# Fitting an antibody to spermidine acetyltransferase

How does an antibody cover a surface that is both oily and charged? This site on spermidine acetyltransferase from Pseudomonadota mixes aromatic rings with acidic loops and basic side chains. Burying the rings is generally favorable, but polar groups stripped of water need new partners.

Target sequence: MIELRTITRDDWETCIDLKVARHQAHFVASNLYSLAQSRFLPGFRAVGIHHGGRMVGFALYGPDADDGHYWLYRLMIDRRYQGKGHGRAALQRIIASVRRTRRRSDRLMVAYAVDNDVARQLYRDAGFVEQGLAPWGETMACLMLPEPSHRSGTVAGAPGGRAAHGVPA

Starting antibody variable domains: VH: EVQLVQSGAEVKKPGSSVKVSCKASGGSFSTNKISWVRQAPGQGLEWMGGIIPGGDFTNYAQKFQGRVTITADESTSTAYMELSSLRSEDTAVYYCARSAKGDLLSLVSWGQGTLVTVSS VL: NFMLTQPHSVSESPGKTVTISCTRSSGDDGGYFFYWYQQRPGSAPTTVIYRSSNRPSGVPDRFSGSIDSSSNSASLTISGLKTEDEADYYCQSSDEDTFYIVFGGGTKLTVL

The two are predicted to dock like this:
């Protein structure tokens, strides 16, 4: 149901109109700012989060020039669509996207304000482990990404065996 | 660790120009914003403008538009600020400052400052 | 295209708490970040608060930042004051549309 779609000329105005609740605004930059910033972030994706054919949120993620790891710089759901699991579903789609497209990074990084309890719980539930404070004072967290699994192309394995043992089993 | 090292103090005559350098080490030079901030004696901080080196993006505070030029050389990881048509009120300490990862509106690493004195 | 207003000076005794305010003159009151800088005499500024409430590495936990969106204001609070906290403190906010950076006029903190 949740889809990630690259922001286009046809929907960027819809994207910049998406807003978090007023009390959340100090945790996340506006989408207008984030789209402008994305022009200076080679390899990053700026995506609309779609549910039922409607853009409900925005994300910005990609390989960081400083450390070479993938980072999720922005994740927001418009206040009208919050509380419906869209943020959690979007995060799983972003993780899947990074697993599929990454080349040299074994992790996805995120940072969030130390008093942003909603973000902390969201990332903890997704398996991110807090790594302490960034130099700029936000909490950093990390999700380790295992190597992609091997392609299926061999016979089913025996008990305890995998493709190398033929029909098991 | 990101470090910013600026060129040394300068004494200039009115009507001349000054060019201050800011060499960055550590971190990515091309994607973070370098801003220039000045402070006249006994006064507060005043933002002059900034640059995103890899994006060919510069912007200037309206007060300085037309007199300040900010450039960067990616091969040496050095940003420059040139202020022209100097007057005595341009006497100040000039700082460069670098943004945090992911926040181009922040200033999280500061150079040591460069005193520019404009006197006849 | 906005101004940030800070008190010119504040003073307080060692061990006590001080709060320095910063009020933004105009704009939407829900989407602004505030930053705080400490400048000791003869030194470059250092960042003590990032994005309204976060402390960069090396900043003591007695420094804290907060915002009040209904009044377009931010506050820097320093508890357990020490004589080394005597400095000038600047708030900063920004115009996200133009990437302009705006400083407050600064507040001189005296620790007596």
């Amino acid at each position: 149901m949740i889809e990630l779609r690259t922001i286009t000329r046809d929907d960027w105005e819809t994207c910049i109109d998406l807003k978090v609740a007023r009390h959340q605004a100090h945790f996340v930059a506006s989408n207008l700012y984030s789209l402008a910033q994305s022009r200076f972030l080679p390899g990053f994706r700026a995506v609309g989060i779609h549910h039922g054919g409607r853009m409900v949120g925005f994300a910005l993620y990609g390989p960081d020039a400083d450390d070479g790891h993938y980072w999720l710089y922005r994740l927001m759901i418009d206040r009208r669509y919050q509380g419906k699991g869209h943020g959690r579903a979007a995060l799983q789609r972003i993780i899947a996207s990074v697993r599929r497209t990454r080349r040299r990074s074994d992790r996805l990084m995120v940072a969030y304000a130390v008093d942003n309890d909603v973000a902390r719980q969201l990332y903890r539930d997704a398996g991110f482990v807090e790594q302490g404070l960034a130099p700029w004072g936000e909490t950093m967290a990390c999700l380790m990404l295992p190597e992609p699994s091997h392609r299926s192309g061999t016979v089913a394995g025996a008990p305890g065996g995998r493709a190398a043992h033929g029909v098991p089993a | 660790e990101v470090q910013l090292v600026q060129s040394g103090a300068e004494v200039k005559k009115p009507g001349s120009s000054v060019k201050v350098s800011c060499k960055a080490s550590g971190g990515s030079f091309s994607t973070n914003k370098i801003s220039w901030v000045r402070q006249a004696p006994g006064q507060g901080l005043e933002w002059m403008g900034g640059i995103i080196p890899g994006g060919d993006f510069t912007n200037y505070a309206q007060k300085f538009q037309g007199r300040v030029t900010i450039t960067a050389d990616e091969s040496t990881s050095t940003a420059y600020m040139e202020l022209s048509s100097l007057r005595s009120e341009d006497t100040a300490v000039y700082y460069c400052a670098r943004s945090a990862k992911g926040d181009l509106l922040s200033l999280v690493s500061w150079g040591q400052g460069t005193l520019v004195t404009v006197s006849s | 295209n906005f101004m940030l207003t800070q008190p010119h000076s504040v003073s307080e005794s060692p061990g006590k708490t001080v709060t320095i305010s910063c009020t933004r003159s105009s704009g939407d009151d829900g989407g602004y970040f505030f930053y705080w800088y400490q400048q000791r005499p003869g030194s470059a500024p250092t960042t003590v608060i990032y994005r309204s409430s976060n402390r960069p590495s090396g900043v003591p936990d007695r420094f804290s930042g907060s915002i009040d969106s209904s009044s377009n204001s931010a506050s820097l609070t320093i508890s357990g004051l020490k004589t080394e906290d005597e400095a000038d403190y600047y708030c900063q906010s920004s115009d996200e549309d133009t990437f302009y950076i705006v400083f407050g006029g600064g507040t001189k903190l005296t620790v007596l």

All structures and binding outcomes here are computational estimates, and none has been measured. Residues are numbered sequentially along each chain. Each design is made from, and compared with, the best so far, called the template.

## 1. Light-chain position 96

Replacing E with Y at light-chain position 96, in CDR-L3, makes predicted binding stronger. The glutamate hydrogen-bonds to target S30 and rests against target Y33, while the tyrosine keeps only the Y33 contact. Heavy-chain S28 also loses its packing against target D66. The contacts do not explain the gain, though shedding a partly buried charge may help. This design becomes the template.

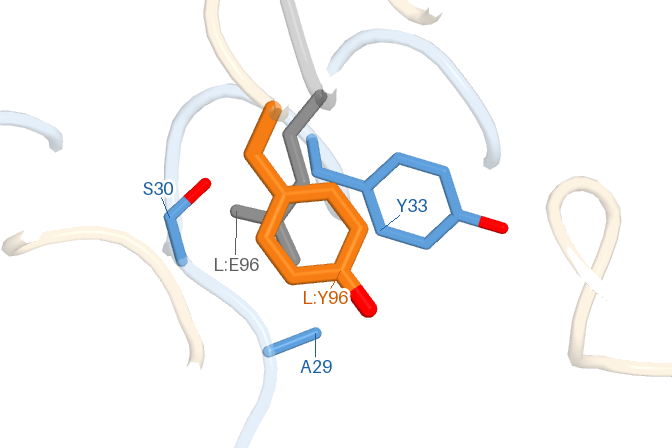
E to Y at light-chain position 96 beside target A29, S30 and Y33, with the old side chain gray, the new one orange and target residues blue. These views use one predicted model apiece and draw its polar contacts as dashes; only those that persist from model to model count as bonds in the text.

## 2. Light-chain positions 29 and 57

This design pairs light-chain replacements D to M at position 29 (CDR-L1) and S to F at position 57 (CDR-L2). Predicted binding is weaker. The aspartate grazes target K19, whereas methionine finds no lasting partner. Phenylalanine merely repeats serine's packing and backbone hydrogen bond with target P135.

Elsewhere, heavy-chain K101 gains a backbone hydrogen bond to target Q37, but light-chain S69 and N72 lose their hydrogen bonds to target R22. Neither replacement can be blamed alone, and both are dropped.

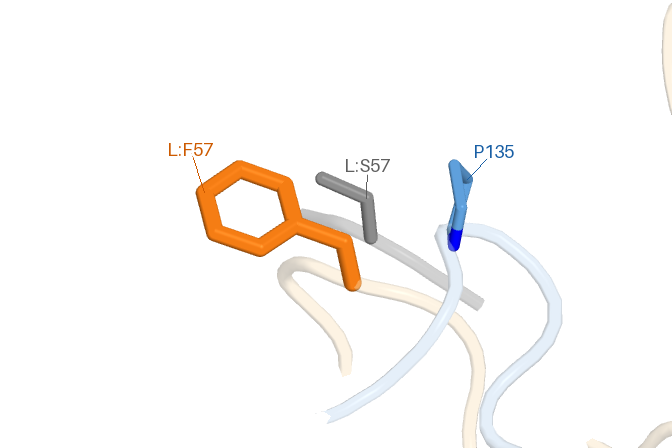
S to F at light-chain position 57, with target P135.

## 3. Light-chain position 99

With F to K at light-chain position 99, in CDR-L3, predicted binding is far weaker. The phenylalanine lies against Y33 and A36 on a target helix. The lysine cannot be placed reliably, so its contacts are unknown, but a flexible, charged chain is probably a poor substitute for a ring on this nonpolar patch. The template keeps F.

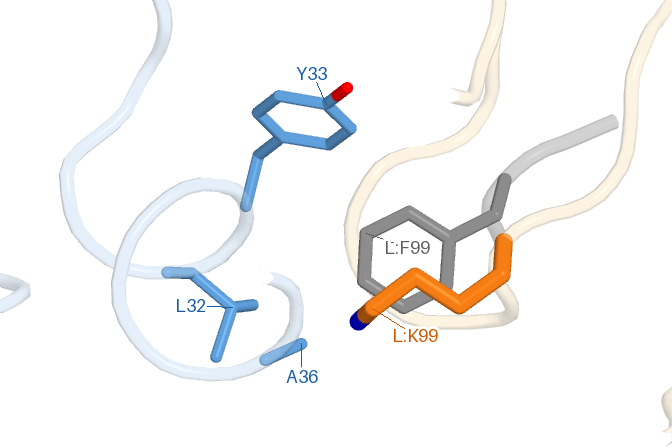
F to K at light-chain position 99, with target L32, Y33 and A36.

## 4. Heavy-chain position 54

G to Y at heavy-chain position 54, in CDR-H2, gives stronger predicted binding. Glycine makes no consistent contact, while tyrosine reaches target F40 and P42, plausibly shielding their nonpolar surfaces from water. Heavy-chain S28 also settles back against target D66, and heavy-chain K101 meets target Y73. The replacement joins the template.

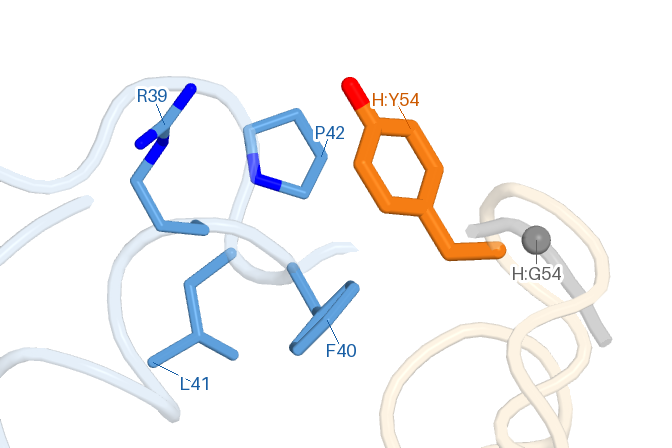
G to Y at heavy-chain position 54, with target R39, F40, L41 and P42.

## 5. Heavy-chain position 57

Changing F to V at heavy-chain position 57, also in CDR-H2, leaves predicted binding weaker. Both side chains touch target F40, but with valine present, heavy-chain I52 loses its own contact with that ring. The larger phenylalanine may hold this hydrophobic cluster together, and it stays.

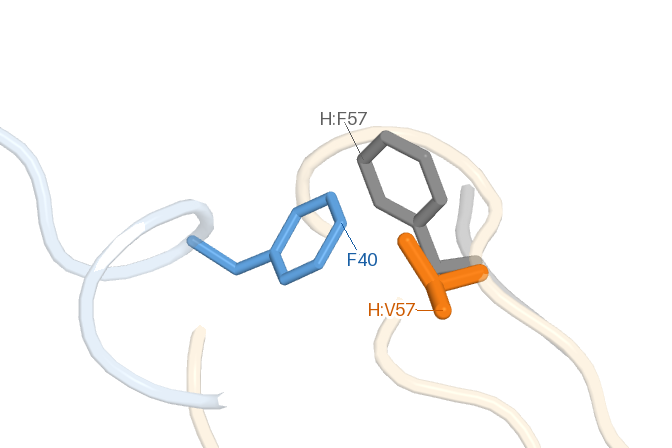
F to V at heavy-chain position 57, with target F40.

## 6. Heavy-chain position 52

In the same loop, I to V at heavy-chain position 52 leaves predicted binding about the same. Valine is a carbon smaller yet still reaches target F40, which suggests that isoleucine's extra bulk adds little. The template is unchanged.

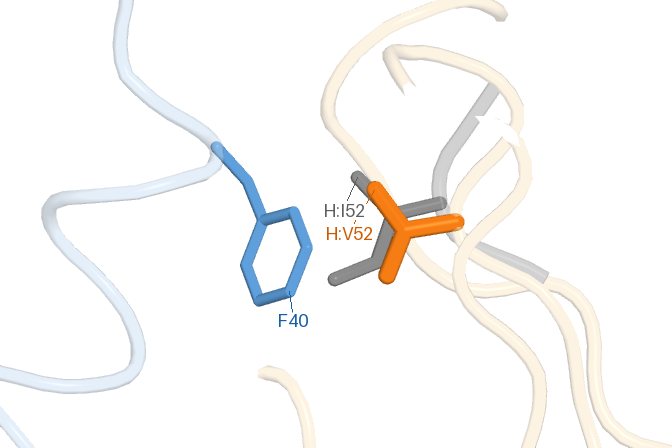
I to V at heavy-chain position 52, with target F40.

## 7. Heavy-chain position 54

After Y to I at heavy-chain position 54, predicted binding holds roughly level. Isoleucine covers target F40 and P42 as tyrosine does, so nonpolar bulk seems to matter more here than an aromatic ring or a hydroxyl. Tyrosine remains in the template.

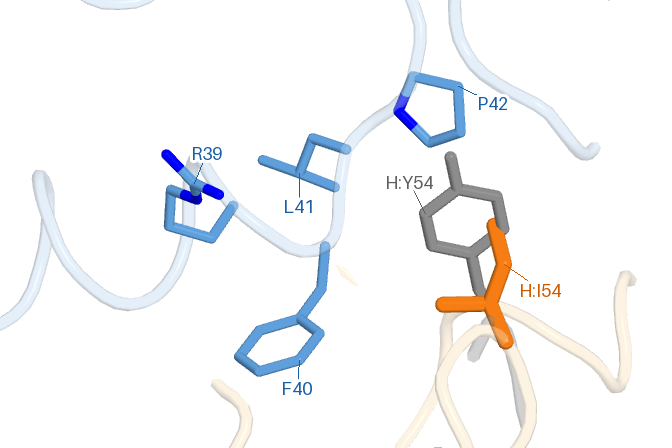
Y to I at heavy-chain position 54, with target R39, F40, L41 and P42.

## 8. Light-chain position 32

Y to Q at light-chain position 32, in CDR-L1, makes little difference to predicted binding. Tyrosine leans on target A25, and their backbones share a hydrogen bond. Glutamine only brushes target R22, A25 and H26. The closer contact appears dispensable, but the replacement is not carried forward.

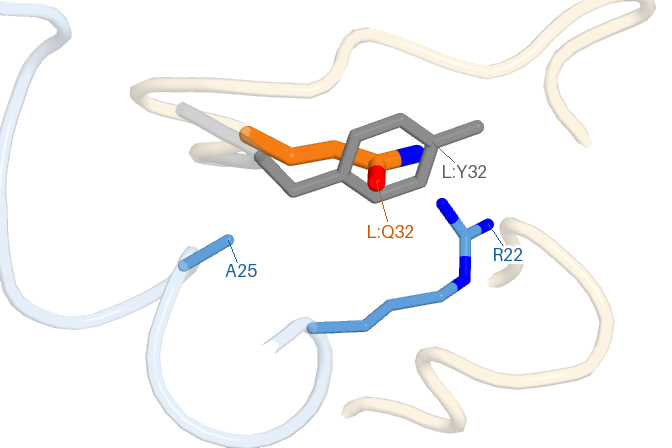
Y to Q at light-chain position 32, with target R22 and A25.

## 9. Light-chain position 33

Next door, F to L at light-chain position 33 results in weaker predicted binding. Phenylalanine spans target H26, F27, V28 and A29, whereas leucine reaches only H26. Light-chain N72 also loses its hydrogen bond to target R22. Light-chain R51 no longer sits near the like charge of target R74, but any relief apparently falls short. A broad, flat ring seems to suit this stretch, and the template retains it.

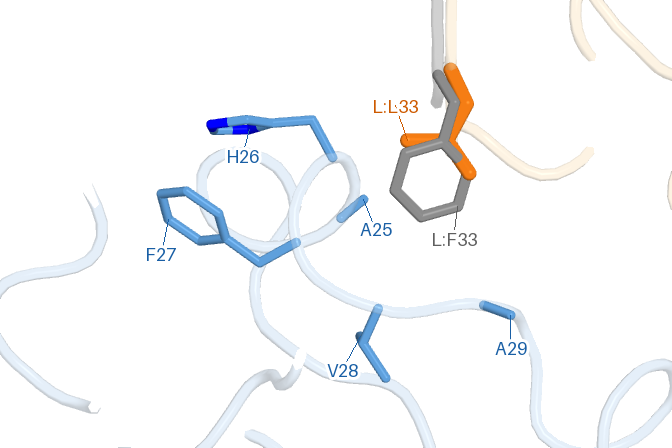
F to L at light-chain position 33, with target A25 through A29.

## 10. Heavy-chain position 32 and light-chain position 96

Here N to H at heavy-chain position 32 (CDR-H1) accompanies Y to Q at light-chain position 96. Predicted binding is stronger. Where asparagine has no stable partner, histidine nestles against target D66 and hydrogen-bonds to it. Heavy-chain R98 gains a salt bridge to the same aspartate.

Glutamine trades tyrosine's contact with target Y33 for packing against target A29 and hydrogen bonds to the side chain and backbone of target S30. Like tyrosine, it avoids the original glutamate's charge. The credit cannot be divided, and both replacements enter the template.

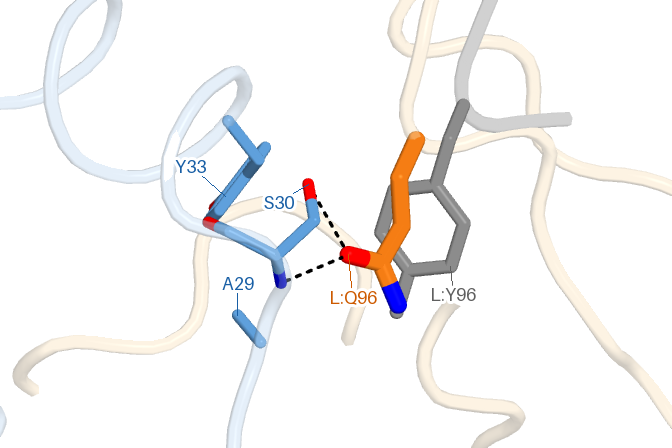
Y to Q at light-chain position 96, with target A29, S30 and Y33.

## 11. Heavy-chain position 31

T to S at heavy-chain position 31, in CDR-H1, makes predicted binding weaker. Threonine sits against target P42, while serine instead hydrogen-bonds to the backbone of target F40. Heavy-chain S28 and K101 gain hydrogen bonds too.

However, packing disappears between heavy-chain S28 and target A65 and between heavy-chain H32 and target D66, along with the heavy-chain R98 salt bridge. Threonine's methyl group may help seat the whole loop. The template keeps T.

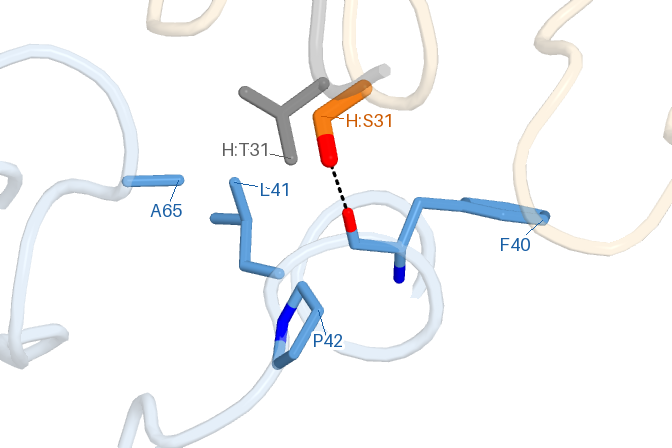
T to S at heavy-chain position 31, with target F40, L41, P42 and A65.

## 12. Heavy-chain position 102

With G to N at heavy-chain position 102, in CDR-H3, predicted binding is essentially unchanged. Glycine's backbone hydrogen-bonds to target Q37 and R74. Asparagine keeps the R74 bond and touches target Y73, while heavy-chain K101 takes over the bond to Q37. Heavy-chain R98 and K101 lose their salt bridges to target D66, so gains and losses may cancel. Glycine stays.

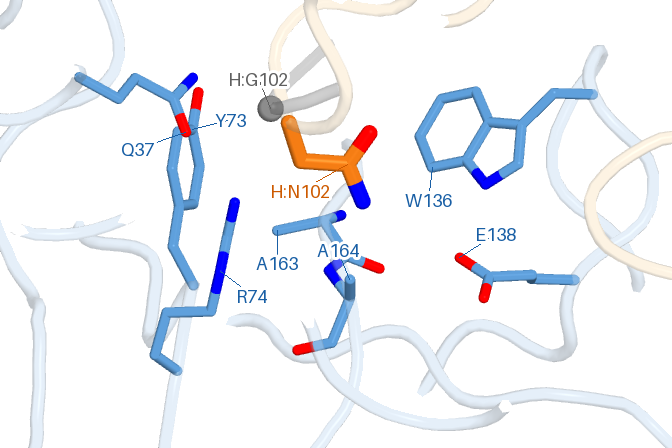
G to N at heavy-chain position 102, with target residues including Q37, Y73 and R74.

## 13. Light-chain position 56

P to W at light-chain position 56, in CDR-L2, yields weaker predicted binding. Proline rests against target W136, and tryptophan extends that contact to target P135. Meanwhile, heavy-chain A100 loses touch with W136, and heavy-chain R98 and K101 lose their salt bridges to target D66. The bulky ring may crowd the interface, or the loop may miss proline's rigidity. The replacement is dropped.

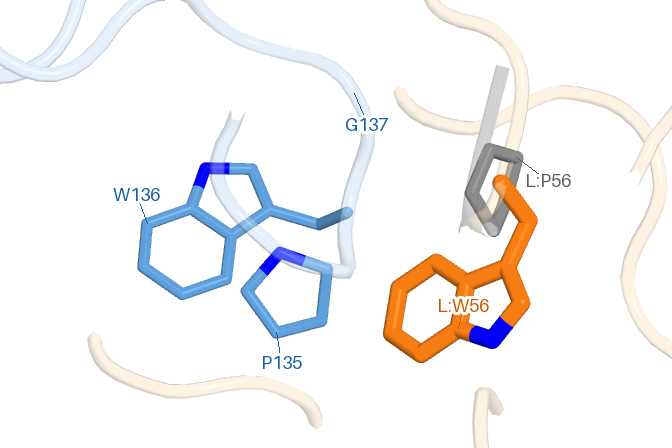
P to W at light-chain position 56, with target P135, W136 and G137.

## 14. Heavy-chain position 103 and light-chain position 32

Combining D to Y at heavy-chain position 103 (CDR-H3) with Y to S at light-chain position 32 leaves predicted binding much as it is. The aspartate skims target Y33 and Q37, while the new tyrosine lies against target A29 and Y33. Light-chain position 32 stays peripheral, going from faint contact with target A25 and H26 to H26 alone.

Heavy-chain K101 gains a backbone hydrogen bond to target Q37 but loses its salt bridge to target D66, and both it and heavy-chain A100 part from target W136. These shifts may offset the new packing. Neither replacement is kept.

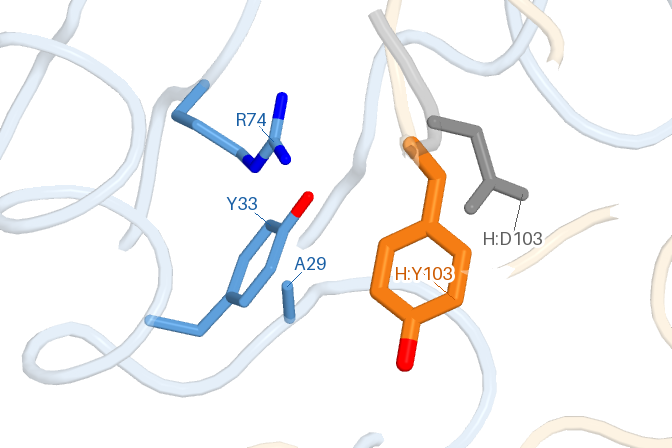
D to Y at heavy-chain position 103, with target A29, Y33 and R74.

## 15. Light-chain positions 29 and 54

When the light chain takes D to S at position 29 and N to E at position 54 (CDR-L2), predicted binding is weaker. Serine loses aspartate's glancing contact with target R22 and A25. Glutamate preserves asparagine's contacts with target A113, G137 and E138 and its hydrogen bond to the target V114 backbone, but brings a negative charge close to target D115.

Light-chain S53 loses its hydrogen bond to that aspartate, and heavy-chain R98 and A100 lose their links to target D66 and W136, respectively. Repulsion is a plausible cause, although neither replacement is tested alone. The template stands.

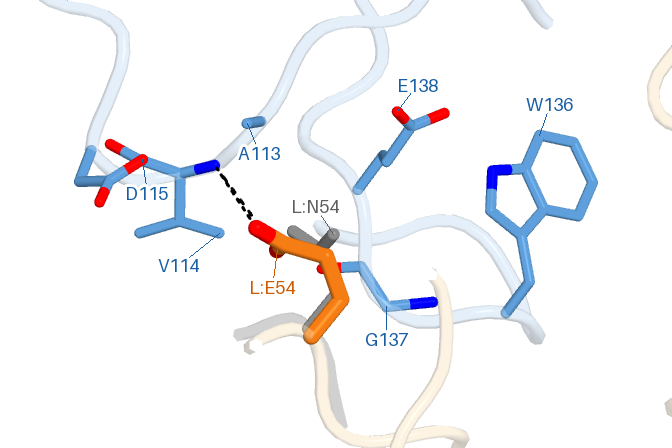
N to E at light-chain position 54, with target residues including A113, V114, D115 and E138.

## What this target wants from a binder

The best overall is design 10, with far stronger predicted binding than the start. Its net replacements are N to H at heavy-chain position 32, G to Y at heavy-chain position 54 and E to Q at light-chain position 96.

Final sequence: VH: EVQLVQSGAEVKKPGSSVKVSCKASGGSFSTHKISWVRQAPGQGLEWMGGIIPYGDFTNYAQKFQGRVTITADESTSTAYMELSSLRSEDTAVYYCARSAKGDLLSLVSWGQGTLVTVSS VL: NFMLTQPHSVSESPGKTVTISCTRSSGDDGGYFFYWYQQRPGSAPTTVIYRSSNRPSGVPDRFSGSIDSSSNSASLTISGLKTEDEADYYCQSSDQDTFYIVFGGGTKLTVL

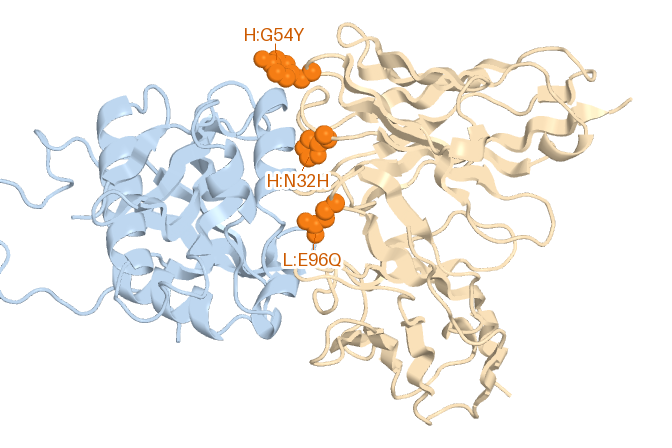
The whole final complex, with the target pale blue, the antibody pale orange and side chains that differ from the start as orange spheres.

The predictions favor phenylalanine at light-chain position 99 against target Y33 and A36, at light-chain position 33 along target H26 to A29, and at heavy-chain position 57 against target F40. At heavy-chain position 54, either tyrosine or isoleucine suits target F40 and P42. Compact heavy-chain T31 and light-chain P56 are preferred beside target P42 and W136, respectively.

For the polar surface, they favor heavy-chain H32 and light-chain Q96 as a pair, hydrogen-bonding to target D66 and S30, with heavy-chain R98 and K101 facing the acidic loop around target D66. Heavy-chain position 52 and light-chain position 32 appear more forgiving.

The predictions argue against shrinking the key phenylalanines, placing lysine at light-chain position 99, glutamate at light-chain position 96 or tryptophan at light-chain position 56, and, less certainly, adding negative charge beside target D115.